A helical minibinder against a Leucobacter FHA domain

How does a small helical protein hold on to a surface made of strands and loops? This site, on an FHA domain-containing protein from Leucobacter, mixes nonpolar side chains with polar groups and exposed backbone. A binder must cover the former while compensating the latter for the water they lose.

The target sequence is: MVVPRRGTWGLELPDGEVLELLGDDVVLGRKPEPQEGATTLQIVDPTRTMSKTHARLRRRGEDWTIEDLRSTNGVALVDEGGETIPLEAGREYEAVEQLIIGTLPVRLRRIS

Our starting binder, 78 residues long, is: SNVLEEFIIFLRQLESPEVRAEVERLIEELIRLKREGASRIELRRVMYKIIAIVYENDPEKVSVVSKLLARLLFRDNQ

The predicted pose of the binder on its target:
Amino acid sequence: MVVPRRGTWGLELPDGEVLELLGDDVVLGRKPEPQEGATTLQIVDPTRTMSKTHARLRRRGEDWTIEDLRSTNGVALVDEGGETIPLEAGREYEAVEQLIIGTLPVRLRRIS
Amino acid sequence: SNVLEEFIIFLRQLESPEVRAEVERLIEELIRLKREGASRIELRRVMYKIIAIVYENDPEKVSVVSKLLARLLFRDNQ
């Protein structure tokens, strides 16, 4: 049964696959290391630019923040105007719908 | 390598002439910056623009362009 106030969120990959974000604190990468208090999300990245432990998504209500965990190839936000905003590693940013993780673009979406 | 030839093939597959022209311009800028020894951060800024435009206008082709960009810029990110 779906609780009305909290949606389930996911990351939509370019092929249309949606990977569910489990919990409110998620560490993602191609082979992410567990972090205290976070779940992990392994992403198969055919571009091979994703770090093992790449980025961290944290939920606050209906919003998310994202942090580049000092990845080799970085993280960017893409705003509504199509402008790309590279993240400084270790700094939390308010996430937007369109994100680029290394070279892999994803969409942060409510899935229920 | 033949990555440049693959970019030419990729560009011809983009449906919008306006998108094709803009992506081509950005790829040319990226190649020039790499030849000039631009930093990884500078190269990433142009790379992100290319990815964002392709994903917005022709998302099925973004995996191809992302792989080509990775080959051009990073060799292998292991």

Every structure and outcome here is computed by prediction, and none is measured in an assay. Each variant is built on and compared with the best design so far, the reference. Substitutions are always in the binder.

We begin with Tyr55 to Arg and Gln78 to Ile. Tyr55, in helix 3, lies against target Pro14, Pro105 and Arg107, while the terminal Gln78 grazes target Arg30 and Arg48. Engineered into the reference, the pair is predicted to loosen binding sharply. No reliable pose emerges. Replacing a ring on prolines with a positive charge beside an arginine could be costly, though the two changes cannot be separated.

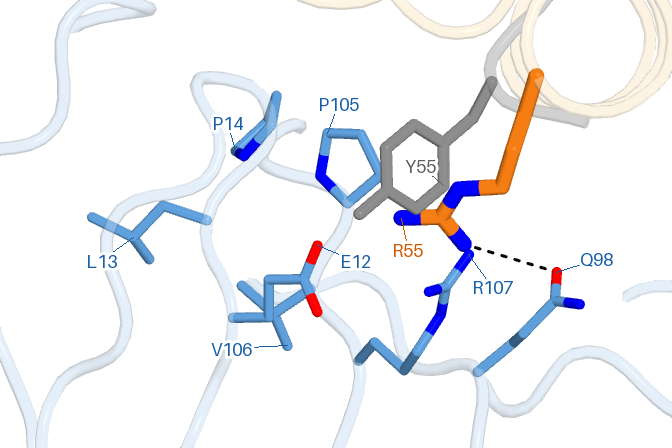
Tyr55 to Arg near target Pro14, Pro105 and Arg107, with the old side chain gray, the new one orange and target residues blue. The close-ups each come from a single predicted structure, whose polar contacts are dashed; only those that persist from model to model count as bonds in the text.

Next is Arg44 to Ser. This helix 3 arginine hydrogen-bonds to the backbone of target Thr72 and Asn73 and rests against Asn73. For the binder carrying serine, the predicted association is strongly disfavored. The complex cannot be placed with confidence; serine is probably too short to reach that loop.

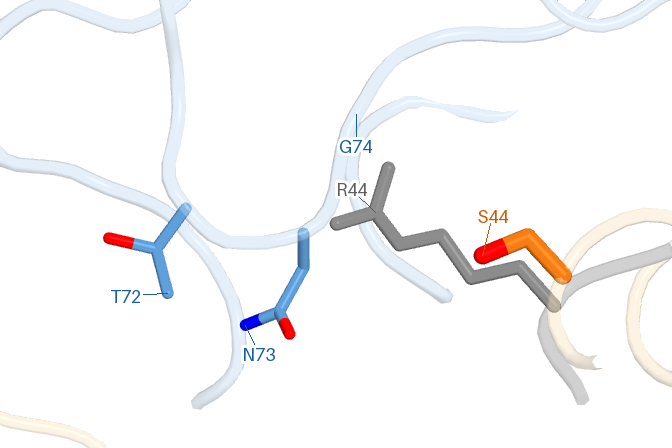
Arg44 to Ser beside target Thr72, Asn73 and Gly74.

Asp76 to Gly changes a tail residue that forms a salt bridge with target Arg48. Here the computed call is that binding is about flat. Glycine makes no lasting contact, so the bridge seems to contribute little in this design, perhaps because it is exposed to water. The reference stays.

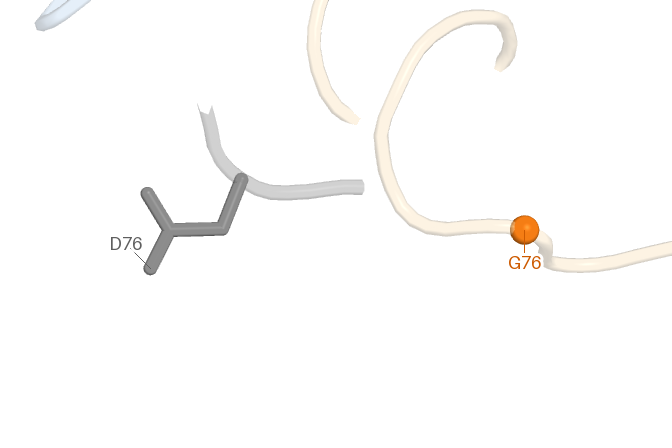
Asp76 to Gly, with the old binder laid onto the new pose and no target residue near enough to draw.

Glu56 to Asn alters a helix 3 residue that only brushes target Gln98. In this variant, predicted recognition of the target is improved. Asn56 hydrogen-bonds to Gln98, although binder Tyr55 loses contact with target Pro14. A shorter, neutral amide, able to donate and accept hydrogen bonds, plausibly suits the glutamine better. This becomes the reference.

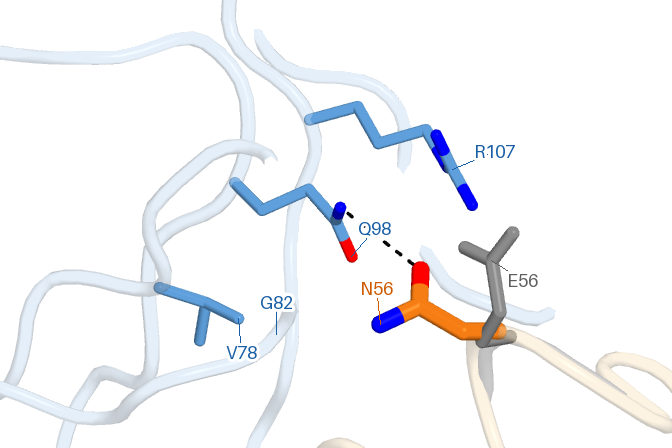
Glu56 to Asn near target Val78, Gln98 and Arg107.

Now we combine Tyr48 to Thr with Asn56 to Gln. Tyr48, in helix 3, bonds to the backbone of target Asn73 and covers target Ala76, Thr84, Pro86 and Ile100; Asn56 holds target Gln98. These substitutions are predicted to weaken binding greatly, and leave no trustworthy pose. Threonine probably cannot fill the ring's space, but the longer amide may also contribute.

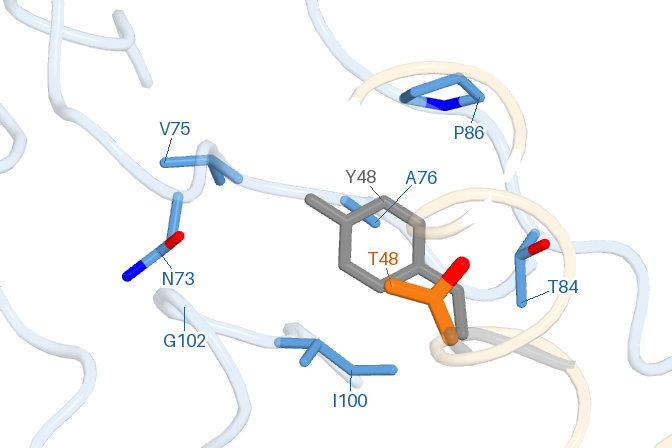
Tyr48 to Thr among target Asn73, Ala76, Thr84, Pro86 and Ile100.

Another variant combines Tyr48 to Ala, Ile51 to Met and Ser66 to Ala. Along with Tyr48's contacts, this involves Ile51, which sits on target Ile100, Thr103 and Pro105, and Ser66 in helix 4, which bonds to the backbone of target Thr103. The modelled association is heavily disfavored. Again the pose is unresolved, and removal of the ring is a shared suspect, though not an isolated one.

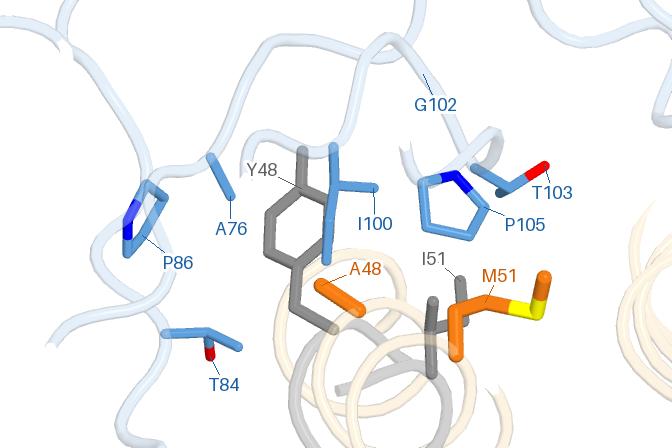
Tyr48 to Ala and Ile51 to Met near target Ala76, Ile100, Thr103 and Pro105.

With Arg44 to Tyr we return to the side chain that grips the backbone of target Thr72 and Asn73. The prediction is that binding is down. Tyrosine still touches and hydrogen-bonds to Asn73, but the Thr72 bond is gone. Its reach may explain why it fares less poorly than serine, while a single hydroxyl seems unable to replace arginine's spread of donors.

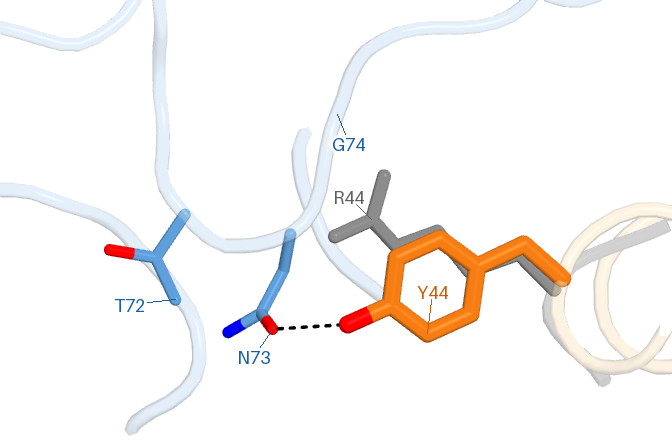
Arg44 to Tyr beside target Thr72, Asn73 and Gly74.

Arg40 to Leu and Met47 to Asn come together in helix 3. Arg40 hydrogen-bonds to target Asn73, and Met47 leans on target Thr103. Predicted recognition is much poorer than in the reference. Leu40 only skims target Thr72, Asn47 scarcely reaches Thr103, and binder Ser66 no longer nestles against Thr103. Either the lost donor or the lost nonpolar cover could be responsible.

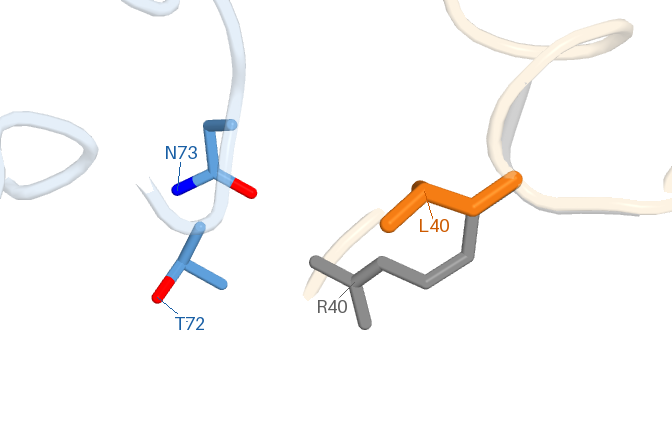
Arg40 to Leu beside target Thr72 and Asn73.

Consider Tyr48 to His with Ser66 to Ala. The old side chains bond to the target backbone at Asn73 and Thr103, respectively, and the tyrosine covers the patch around target Ile100. Built into the reference, the pair tightens predicted binding. His48 bonds to the backbone of both target Asn73 and Gly102, and fits against target Gly74, Val75, Ala76 and Ile100. Ala66 gives up its predecessor's bond, while binder Arg40, Arg44 and Tyr55 gain contacts. A compact ring with two nitrogens may seat the helix better, although histidine is not tested alone. Both substitutions carry forward.

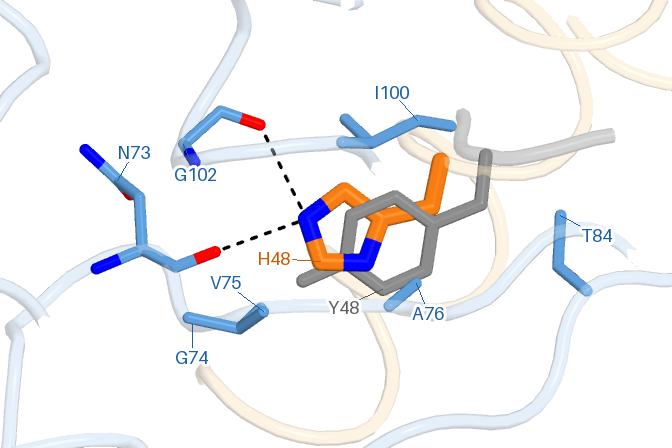
Tyr48 to His among target Asn73, Gly74, Val75, Ala76, Ile100 and Gly102.

Arg75 to Lys changes a tail residue with no persistent target contact. The computed association is on par with the reference. Lysine keeps the charge and likewise finds no partner, and we leave it behind.

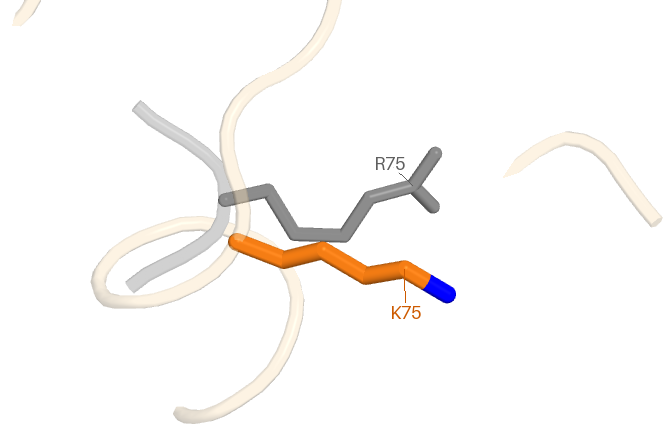
Arg75 to Lys, with no target residue near enough to draw.

We then take Val62 to Ile, Ser63 to Ala and Arg75 to Lys together. Only Val62, in helix 4, engages the target, at Pro14 and Pro105. Expected binding is essentially flat. Isoleucine covers the same prolines and the other two stay unengaged, suggesting that an extra carbon adds little here. The reference is unchanged.

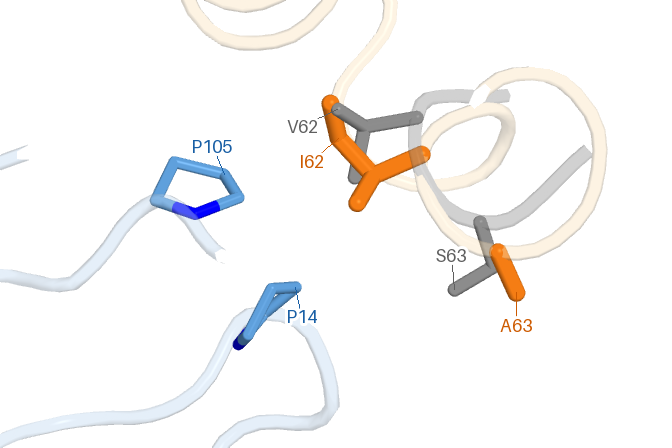
Val62 to Ile and Ser63 to Ala, with target Pro14 and Pro105.

The following variant has Ile51 to Met, Leu73 to Gly and Arg75 to Lys. Ile51, in helix 3, contacts target Ile100, Thr103 and Pro105; the two tail residues have no stable partners. Modelled recognition is better than in the reference. Met51 keeps Ile100 and Thr103, and Lys75 now bonds to the backbone of target Thr47, though Gly73 stays unengaged. Binder Met47 gains target Asn73 and Gly102, and His48 gains target Thr84. Flexible methionine may let the helix settle, and glycine may let the tail turn. Lysine alone made no difference, so the gain appears to need at least one companion. All three enter the reference.

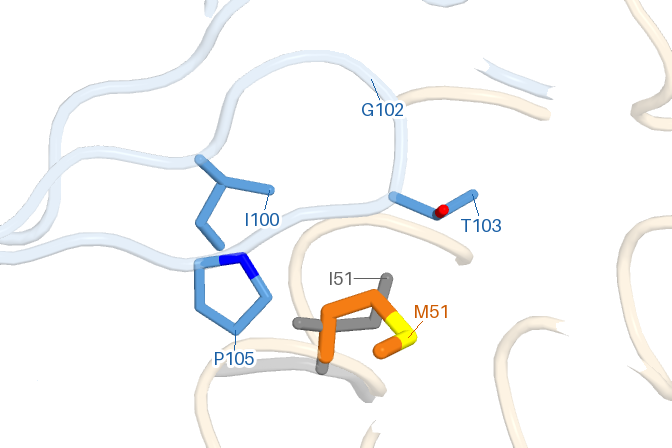
Ile51 to Met near target Ile100, Gly102, Thr103 and Pro105.

Arg45 to Lys concerns a helix 3 residue that lightly touches target Thr84. The substitution is predicted to preserve binding. Lysine rests on target Pro86, while binder His48 loses its bond to target Gly102. These changes may offset each other, and we keep arginine.

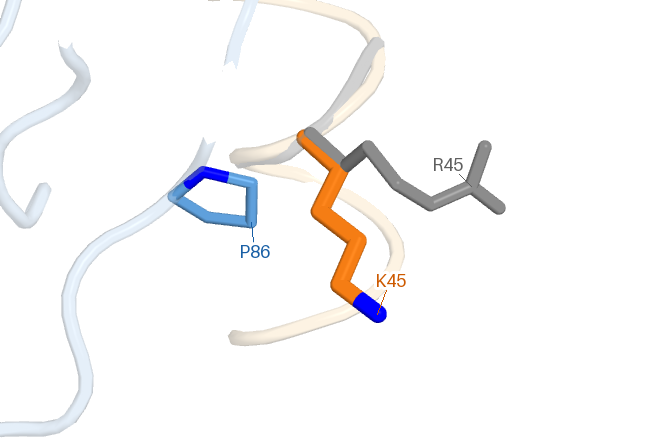
Arg45 to Lys beside target Pro86.

In helix 4, Pro59 to Gln and Lys67 to His replace residues that graze target Pro14 and Thr47, respectively. The predicted association is about equal to that of the reference. Gln59 touches Pro14 and bonds to its backbone, and His67 meets Thr47. The added contacts bring no evident benefit, and neither substitution is retained.

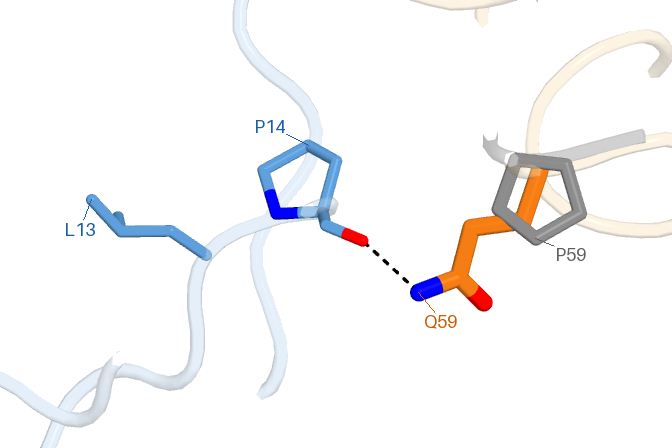
Pro59 to Gln beside target Leu13 and Pro14.

Now take Leu33 to Met, His48 to Ala and Tyr55 to Met. Leu33, in helix 2, has no regular target contact. His48 bridges the backbone of target Asn73 and Gly102, while Tyr55 lies on target Pro14, Gln98, Pro105 and Arg107 and hydrogen-bonds to that arginine. The computed call is that binding is far down. No dependable pose remains, plausibly because both rings are removed at once.

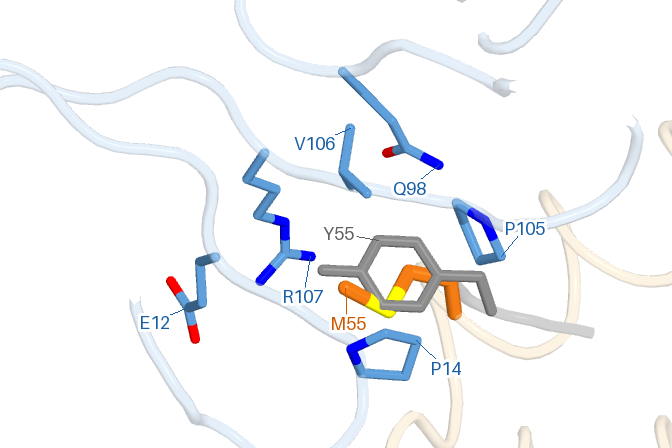
Tyr55 to Met near target Pro14, Gln98, Pro105 and Arg107.

Tyr55 to Met also appears with Asn57 to His and Val65 to Thr. Of the old residues, only the tyrosine holds the target, around its prolines and Arg107. Predicted recognition is poorer than in the reference. Met55 keeps target Pro14 and Pro105 but loses Gln98 and Arg107, and binder Ala70 leaves target Thr47. His57 and Thr65 remain unengaged, so the missing phenol is the likeliest cause. The milder loss here, with His48 intact, also hints at that histidine's importance.

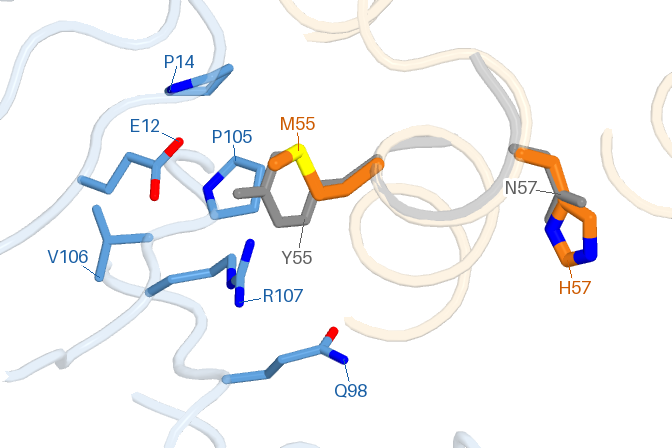
Tyr55 to Met and Asn57 to His near target Pro14, Gln98, Pro105 and Arg107.

The best design overall therefore carries His48, Met51, Asn56, Ala66, Gly73 and Lys75. Its interface is confidently modelled, and its predicted binding is far better than at the start.

Its sequence is: SNVLEEFIIFLRQLESPEVRAEVERLIEELIRLKREGASRIELRRVMHKIMAIVYNNDPEKVSVVAKLLARLGFKDNQ

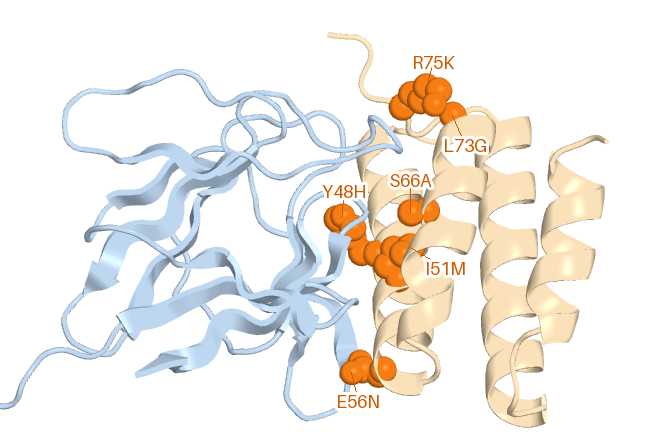
The final complex, with the target pale blue, the binder pale orange and side chains that differ from the start as orange spheres.

So what does this target want? The predictions favor an interface carried by binder helix 3. Position 44 suits arginine, a long donor that reaches the target loop backbone, finally at Ser71. Position 48 suits a hydrogen-bonding ring, with histidine bridging target Asn73 and Gly102 in the best design. Position 55 suits tyrosine, covering the target prolines and bonding to Arg107, and position 56 suits a short amide facing target Gln98. Nonpolar side chains at 47, 51 and 62 cover target Thr103, Ile100 and the prolines.

The predictions discourage serine or tyrosine at 44. From combined substitutions, they also caution against small residues at 48, losing the ring at 55, and replacing Arg40 and Met47 together. Extra contacts at the margins earn little. The tail is less certain: binder Asp76 ends up engaging target Arg30, Ser51 and Thr72, but is replaced only in an earlier design, where it seems dispensable.